Fitting an antibody Fv to a BON domain-containing protein

The site on this BON domain-containing protein from Actinomycetota posed a mixed chemical problem. Greasy and aromatic side chains lay among arginines and aspartates, so a binder had to cover nonpolar surface without stranding nearby charges. All structures and binding outcomes here came from a prediction model, and none was measured experimentally.

Target: MSDMANTAIDDRASAERVREHADELRAAAHEIGVTDVRLLDNGVVVVHSDDPGYRHVIALVGRARDIVGSYVHVITDDVPAAVGAPPL

Starting Fv: VH: EVQLVESGGGLVQPGGSLRLSCAASGFTYDRYDDHWVRQAPGKGLEWVASISSSGGYTSYADSVKGRFTISADTSKNTAYLQMNSLRAEDTAVYYCARLDFDYSGDYYVFAFPYWGQGTLVTVSS VL: DIQMTQSPSSLSASVGDRVTITCRASQSVPDYSLAWYQQKPGKAPKLLIYSASRLQSGVPSRFSGSRSGTDFTLTISSLQPEDFATYYCQQINSGLRWTFGQGTKVELK

Here is the predicted structure of the unmutated complex.
Amino acid sequence: MSDMANTAIDDRASAERVREHADELRAAAHEIGVTDVRLLDNGVVVVHSDDPGYRHVIALVGRARDIVGSYVHVITDDVPAAVGAPPL
Amino acid sequence: EVQLVESGGGLVQPGGSLRLSCAASGFTYDRYDDHWVRQAPGKGLEWVASISSSGGYTSYADSVKGRFTISADTSKNTAYLQMNSLRAEDTAVYYCARLDFDYSGDYYVFAFPYWGQGTLVTVSS
Amino acid sequence: DIQMTQSPSSLSASVGDRVTITCRASQSVPDYSLAWYQQKPGKAPKLLIYSASRLQSGVPSRFSGSRSGTDFTLTISSLQPEDFATYYCQQINSGLRWTFGQGTKVELK
Repeated sequence: MSDMANTAIDDRASAERVREHADELRAAAHEIGVTDVRLLDNGVVVVHSDDPGYRHVIALVGRARDIVGSYVHVITDDVPAAVGAPPL
Repeated sequence: EVQLVESGGGLVQPGGSLRLSCAASGFTYDRYDDHWVRQAPGKGLEWVASISSSGGYTSYADSVKGRFTISADTSKNTAYLQMNSLRAEDTAVYYCARLDFDYSGDYYVFAFPYWGQGTLVTVSS
Repeated sequence: DIQMTQSPSSLSASVGDRVTITCRASQSVPDYSLAWYQQKPGKAPKLLIYSASRLQSGVPSRFSGSRSGTDFTLTISSLQPEDFATYYCQQINSGLRWTFGQGTKVELK
């Protein structure tokens, strides 16, 4: 009985783990077409998008998970939670 | 109470055109993606198209690309599906669905929490 | 595109049974991309599970989701009369293309 009900859960990446991959994350963001990559203390990545919505968020969440090895939460800079995020 | 209501379904001949509407009400978020999902009689669900609330991007299933156009009028809180060059295999109930942008969660809901009741499109000679 | 294959295509069960439905992805997909829906005849689908294992608001705790490799599993711990329905899995890939499994019908034995 090796499998538990929640064995497939991705833990959310820490800010430290995100910083370890900063160059790759910036490159992925530029490829996707978002800019001004920032990082909050709780590990949330903030980006600028000229057309904010799920398109850029879904794409970067996918690339960031492949890069970092766990879920990276991504928001756009037009939301209140993004205020004050320093550069990544 | 949130609601999505599809309209515009009906009977059309192969090669014909039809325009579906999805009217939204009661939603409070100003960011969302709208989707069309169809279900042929006795069959499973098939995603058709998506549009952002700004209209800034669209995405289509290969089976409809070049024939269907999704659009939105945010002043009317309504999404549209223009269906051209209709084929018998396009016969289905067409649902609209909405994915709201939730800023506050630990994870996004990359799924469709809101659905309309569906509208039937029949393509038959 | 990623293909999602559900098994079984149908099953018969009694009230109180533990029911397990599997959705296999044609290639590895992340947990955040995977959802489960319930659909009853003549009704729109209803979201049950998102991010592979997270319960949508208002969904009973007898529903759960899990993963093993490329297999995602929906479990109903004790089947209730209102749970006879068709169940679909769904994923979203980074190319913004949504794919559903073909469905699993759960019928009263």

Numbering runs sequentially along each chain rather than by an antibody scheme. Binder residues are marked heavy or light, and unmarked residues are the target's. Each mutant was built on and compared with the incumbent, the best design up to then.

The first mutant took heavy aspartate 33, which lay against Tyr54, to glutamate, and heavy valine 109, without steady contact, to threonine. The modeled complex suggested tighter binding, and this became the incumbent. Heavy Glu33 formed a salt bridge with Arg55, while heavy Thr109 made no lasting contact. The longer acid may have helped, though it was not tested alone.

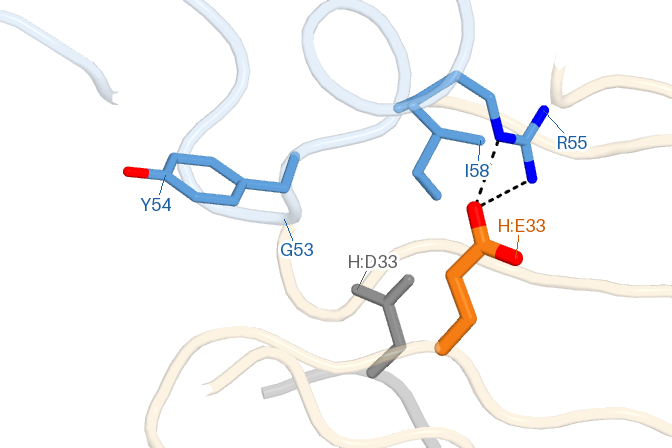
Heavy aspartate 33 to glutamate near Tyr54 and Arg55, with the old side chain gray, the new one orange and target residues blue. Throughout, dashed lines are the polar contacts of just the one model drawn; only those that persist from model to model count as bonds in the text.

Next came heavy serine 54 to asparagine, heavy tyrosine 103 to alanine, light aspartate 31 to glutamine and light tyrosine 32 to asparagine. The old residues had touched, respectively, Asp51 and Pro52; Tyr54, His73 and Val79; Ala8 and Ile9; and Val61, Arg65 and Tyr71. Predicted binding went down. The pose shifted, both heavy positions lost contact, and light Asn32 kept only Tyr71. Removing two rings probably uncovered nonpolar surface.

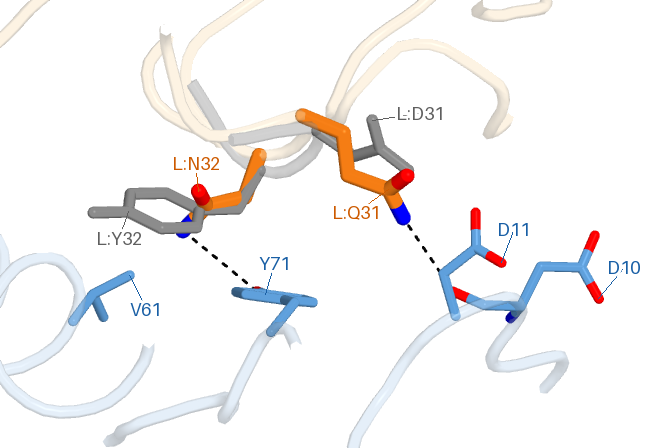
Light tyrosine 32 to asparagine and aspartate 31 to glutamine near Asp10, Val61 and Tyr71, with the old binder laid onto the new pose.

Heavy serine 59, grazing Arg55, went to asparagine, and light arginine 54, against Ile9, to glutamate. The mutant showed a large loss in predicted affinity. Light Glu54 still met Ile9, but the binder shifted and the Arg55 salt bridge broke. Reversing a charge near the target's acidic loop may have contributed.

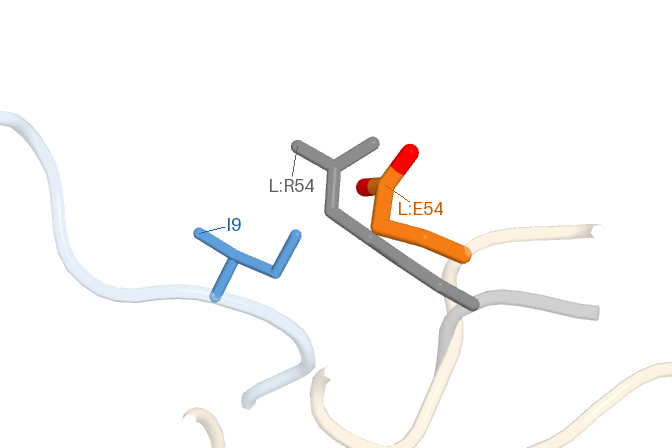
Light arginine 54 to glutamate beside Ile9.

Heavy serine 54, hydrogen-bonded to Asp51, became phenylalanine, and light proline 30, against Arg65, became valine. The complex was predicted to form about as readily, so the incumbent stayed. In a shifted pose, the ring rested on Pro52 and the valine on Gly62, perhaps offsetting lost polar contacts.

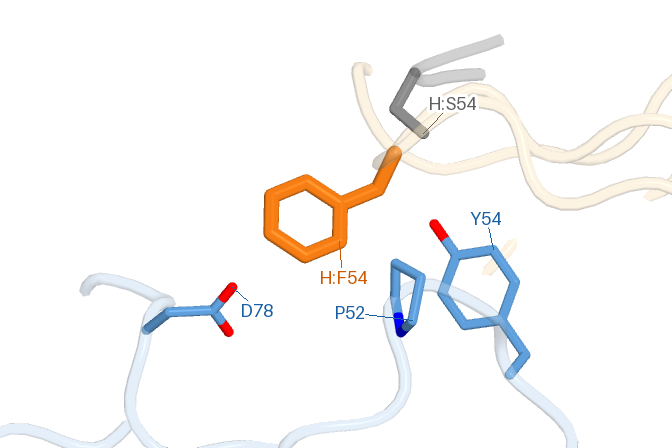
Heavy serine 54 to phenylalanine near Pro52 and Tyr54, with the old binder laid onto the new pose.

Another mutant combined heavy aspartate 106 to serine, light proline 30 to glutamine, light aspartate 31 to valine and light serine 51 to phenylalanine. The heavy aspartate had paired with Arg12, the proline had met Arg65, and the other two had touched Ala8 and Ile9. The model suggested much looser binding. Light Phe51 reached Asn6, but heavy Ser106 and light Val31 lost contact as the pose moved, plausibly releasing the loop from Ala8 to Arg12.

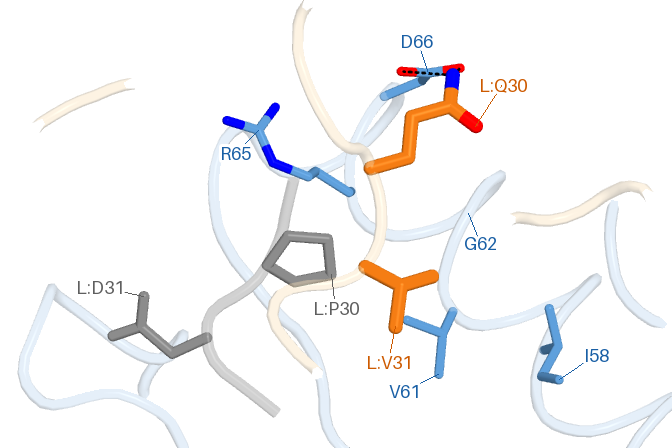
Light aspartate 31 to valine and proline 30 to glutamine near Val61, Gly62 and Arg65, with the old binder laid onto the new pose.

Heavy glutamate 33 to aspartate was joined by heavy leucine 99 to methionine, light proline 30 to serine and light serine 33 to glycine. Only the glutamate and proline had made steady contact, with Arg55 and Arg65. Predicted binding stayed about level, and the incumbent remained. The pose shifted and both new heavy residues merely brushed Ile58, so the salt bridge seemed dispensable.

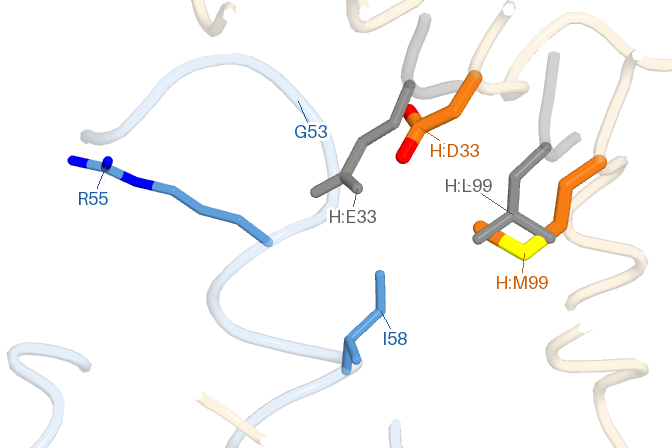
Heavy glutamate 33 to aspartate and leucine 99 to methionine near Arg55 and Ile58.

Heavy glutamate 33 to aspartate was then tried with heavy glycine 56 to serine, light proline 30 to glycine and light arginine 97 to leucine. Again, only the glutamate and proline had held the target, at Arg55 and Arg65. The mutant showed a gain in predicted affinity and became the incumbent. Heavy Asp33 hydrogen-bonded to the Tyr54 backbone, despite nearing the like-charged Asp51, while heavy Ser52 and heavy Tyr57 bonded to Asp51 and Asp50. The other replacements made little or no contact and may have acted through loop shape.

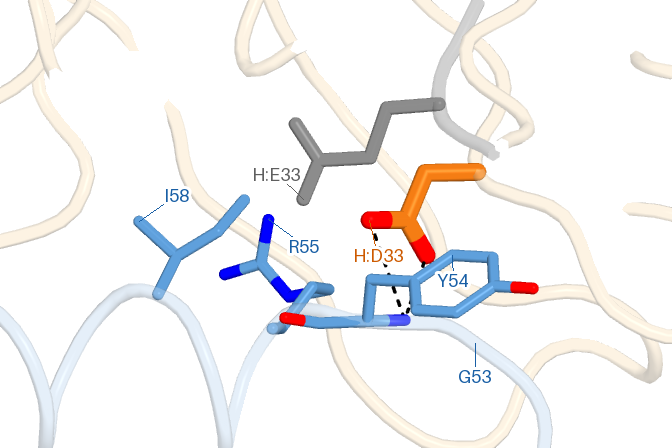
Heavy glutamate 33 to aspartate beside Gly53, Tyr54 and Arg55.

The next replacements were heavy tyrosine 57 to alanine, heavy phenylalanine 110 to leucine, light glycine 30 to tyrosine and light serine 94 to tyrosine. The heavy tyrosine had covered Asp50, Asp51, Arg55 and His56, and the phenylalanine Ile58 and Val61. The glycine had grazed Asp10 and Arg65, and the serine had met Ala59, Gly62 and Arg63. The complex was predicted to form less readily. Both new tyrosines reached Arg65 in a shifted pose, but apparently could not make up for the smaller heavy side chains.

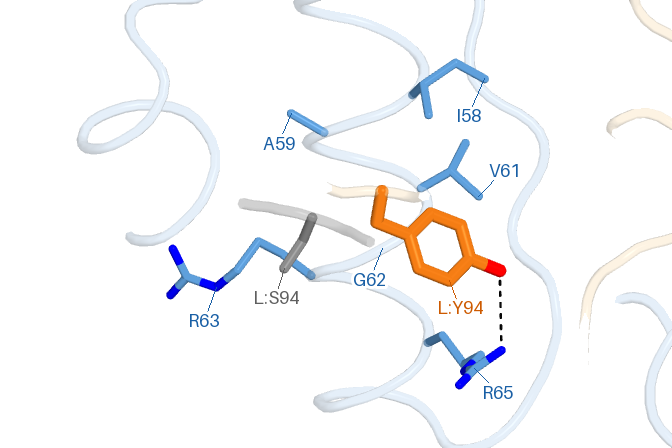
Light serine 94 to tyrosine near Gly62, Arg63 and Arg65.

Heavy arginine 31, which engaged Gly53, Tyr54 and Thr76 and paired with Asp78, went to aspartate, and heavy glycine 105, without steady contact, to serine. The modeled complex suggested tighter binding, making this the incumbent. Heavy Asp31 lay against Pro52 and Tyr54, bonding to the latter through its own backbone, while heavy Ser105 grazed His73. Heavy Asp100 gained Tyr54 and heavy Tyr103 gained Thr76, so closer packing may have outweighed the lost salt bridge.

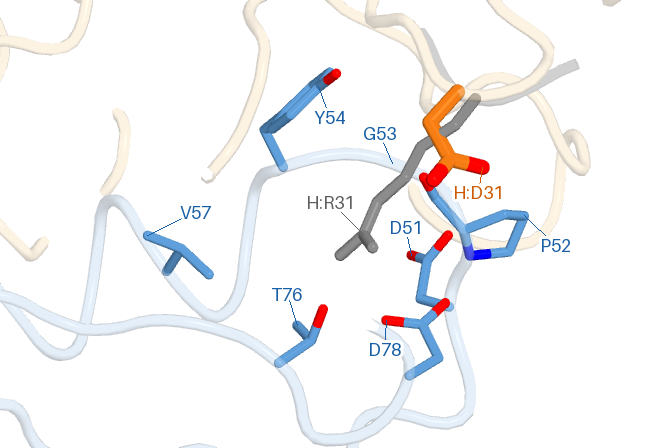
Heavy arginine 31 to aspartate near Pro52, Tyr54 and Asp78.

Heavy serine 105, near His73, became glutamate, and heavy tyrosine 108 became lysine. That tyrosine had covered Val57 and hydrogen-bonded to His73 and the Val74 backbone. Predicted binding went down sharply. The binder adopted a different pose, with the lysine paired to Asp78, probably because a flexible cation could not replace the ring and its hydroxyl.

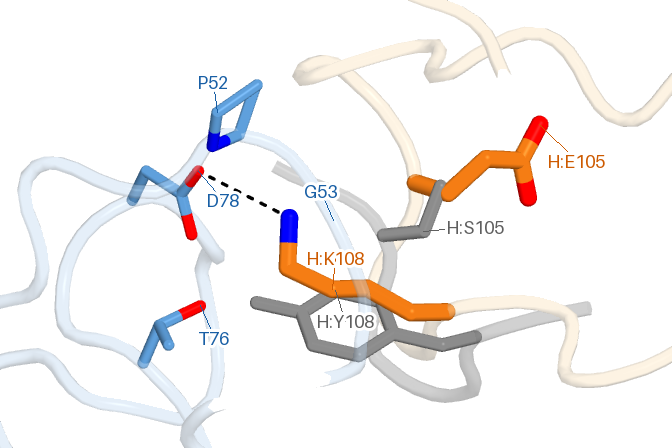
Heavy tyrosine 108 to lysine and serine 105 to glutamate near Thr76 and Asp78, with the old binder laid onto the new pose.

Heavy tyrosine 57, against Arg55, went to glutamine, and light serine 28, hydrogen-bonded to Arg65, to glycine. The predicted loss in affinity was large. The glutamine still met Arg55, but the Arg65 bond vanished and heavy Tyr103 left Val57 and Thr76. Either the missing ring or the missing hydroxyl could have been responsible.

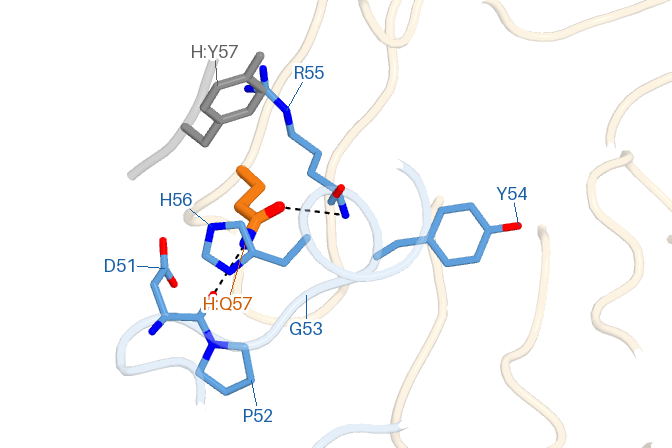
Heavy tyrosine 57 to glutamine near Asp51, Arg55 and His56.

Heavy tyrosine 103 to phenylalanine and heavy phenylalanine 110 to asparagine came with light aspartate 31 to serine and light serine 53 to threonine. The tyrosine had spanned Tyr54, Val57, Ile75, Thr76 and Val79, and the phenylalanine Ile58 and Val61. The aspartate had held Ile9 and Asp10, and the serine had grazed Ala5, Asn6 and Ala8. The complex was predicted to form far less readily. No reliable pose emerged, so blaming the polar asparagine at a greasy patch remained conjecture.

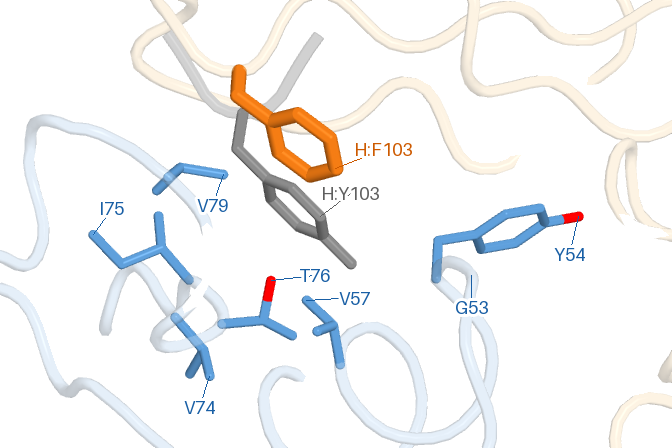
Heavy tyrosine 103 to phenylalanine among Tyr54, Val57, Ile75 and Val79.

Heavy tyrosine 107, just brushing Thr7, became phenylalanine, and light serine 53, grazing Asn6 and its neighbors, became threonine. The model suggested much looser binding. The new residues packed against Arg12, Tyr71 and Asn6, but the pose shifted and contacts with Pro52 and Tyr54 were lost. Local contacts did not explain so large a penalty.

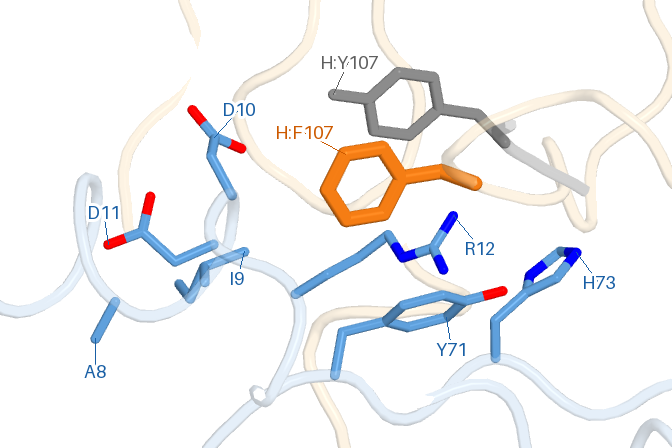
Heavy tyrosine 107 to phenylalanine near Arg12, Tyr71 and His73.

Light aspartate 31, against Ile9 and the like-charged Asp10, went to asparagine, and light isoleucine 92, against Ile58, to tyrosine. Predicted binding fell steeply. The asparagine kept Asp10 and the tyrosine bonded to the Ile58 backbone, but heavy Asp33 lost Tyr54. The bulkier ring may have pushed the binder into its shifted pose.

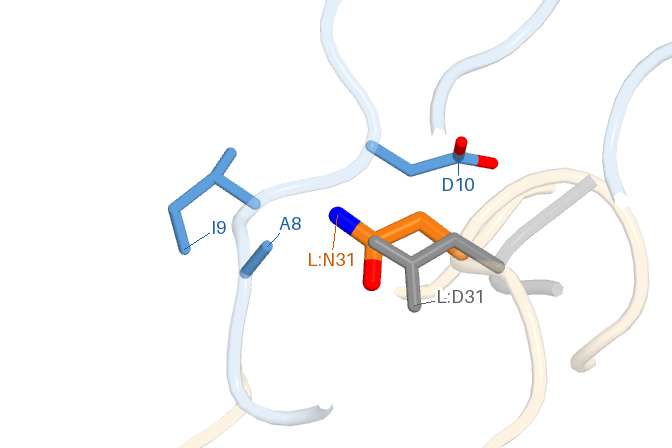
Light aspartate 31 to asparagine beside Ile9 and Asp10.

Light aspartate 31 to asparagine was also paired with heavy tyrosine 108 to proline. The old residues had held Ile9 and Asp10, and Val57, His73 and Val74, respectively. The mutant showed a large loss in predicted affinity. The asparagine added a hydrogen bond to Asp10, but the proline met only Tyr71. Losing the tyrosine's packing and hydrogen bonds was the likelier cause.

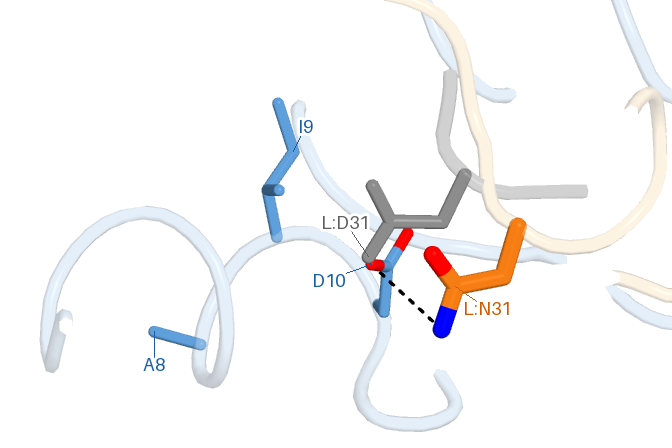
Light aspartate 31 to asparagine near Ala8, Ile9 and Asp10.

Heavy tyrosine 32, lightly touching Pro52, Gly53 and Tyr54, became aspartate, and light asparagine 93, brushing Ile58, became arginine. The complex was predicted to form less readily. The aspartate only grazed Tyr54, the arginine found no partner, and heavy Asp31 lost its packing on Pro52 and Tyr54. The tyrosine had perhaps braced its loop.

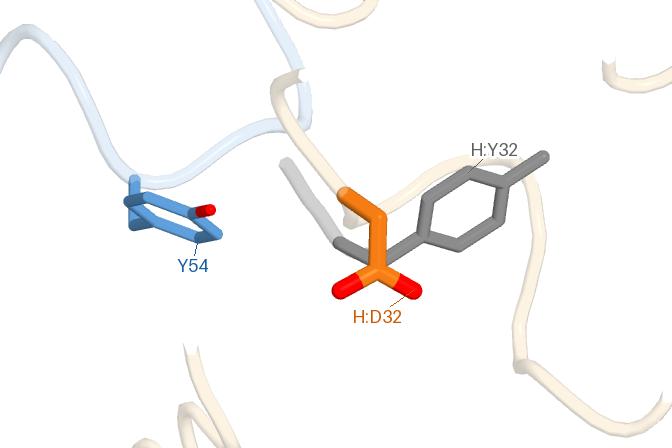
Heavy tyrosine 32 to aspartate beside Tyr54.

Heavy aspartate 33, bonded to the Tyr54 backbone, went to glutamate, and heavy aspartate 106, whose backbone bonded to Arg12, to tyrosine. The model suggested much looser binding and gave no trustworthy pose. Glutamate had been accommodated earlier, which cast suspicion on the tyrosine, although the surroundings had since changed.

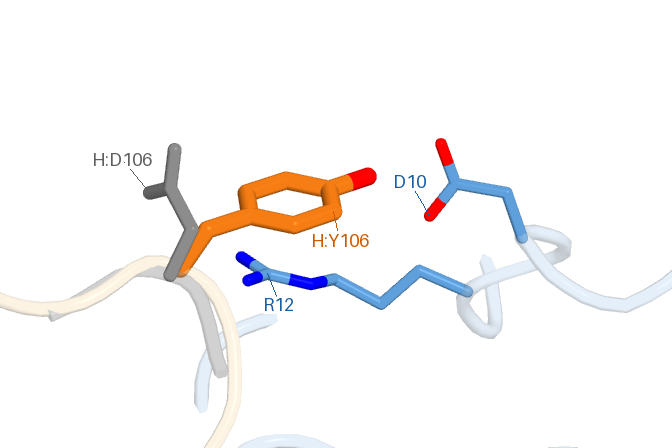
Heavy aspartate 106 to tyrosine near Asp10 and Arg12.

The best design overall was the mutant that introduced heavy Asp31 and heavy Ser105. It also carried heavy Ser56, heavy Thr109, light Gly30 and light Leu97, with heavy position 33 back at aspartate. Its interface was confidently modeled, and its predicted binding was far better than the start's.

Final Fv: VH: EVQLVESGGGLVQPGGSLRLSCAASGFTYDDYDDHWVRQAPGKGLEWVASISSSGSYTSYADSVKGRFTISADTSKNTAYLQMNSLRAEDTAVYYCARLDFDYSSDYYTFAFPYWGQGTLVTVSS VL: DIQMTQSPSSLSASVGDRVTITCRASQSVGDYSLAWYQQKPGKAPKLLIYSASRLQSGVPSRFSGSRSGTDFTLTISSLQPEDFATYYCQQINSGLLWTFGQGTKVELK

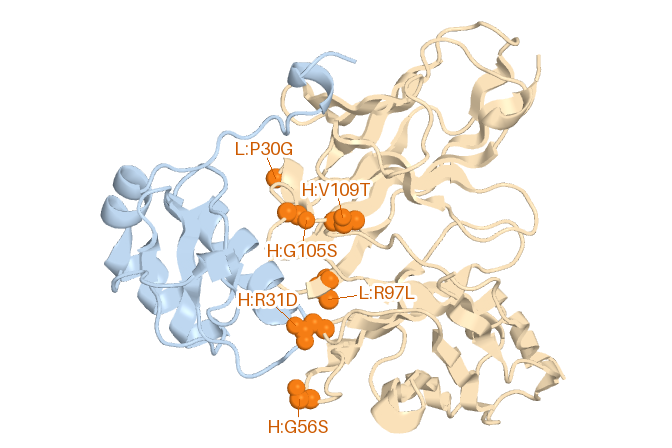
The final complex, with the target pale blue, the binder pale orange and side chains differing from the start as orange spheres.

The predictions favored aromatic cover of the nonpolar center: heavy Tyr103 across Tyr54, Val57 and Ile75, heavy Tyr108 at Val57 and His73, and heavy Phe110 at Ile58 and Val61. Heavy Tyr57 and light Tyr32 flanked these at Arg55 and Arg65, with aliphatic light Ile92 and light Leu96 against Ile58. Around the edge, they favored short polar residues: heavy Asp31 and heavy Asp33 at Tyr54, heavy Ser52 and heavy Ser56 at Asp51, heavy Asp106 at Arg12, light Ser28 at Arg65 and light Asp31 at Ile9 and Asp10.

They disfavored mutants that traded those rings for small or polar side chains, or replaced heavy Asp106 or light Asp31. New salt bridges or extra peripheral packing did not rescue mutants that lost central contacts. Because replacements always came in groups, these preferences remained inferences about individual positions.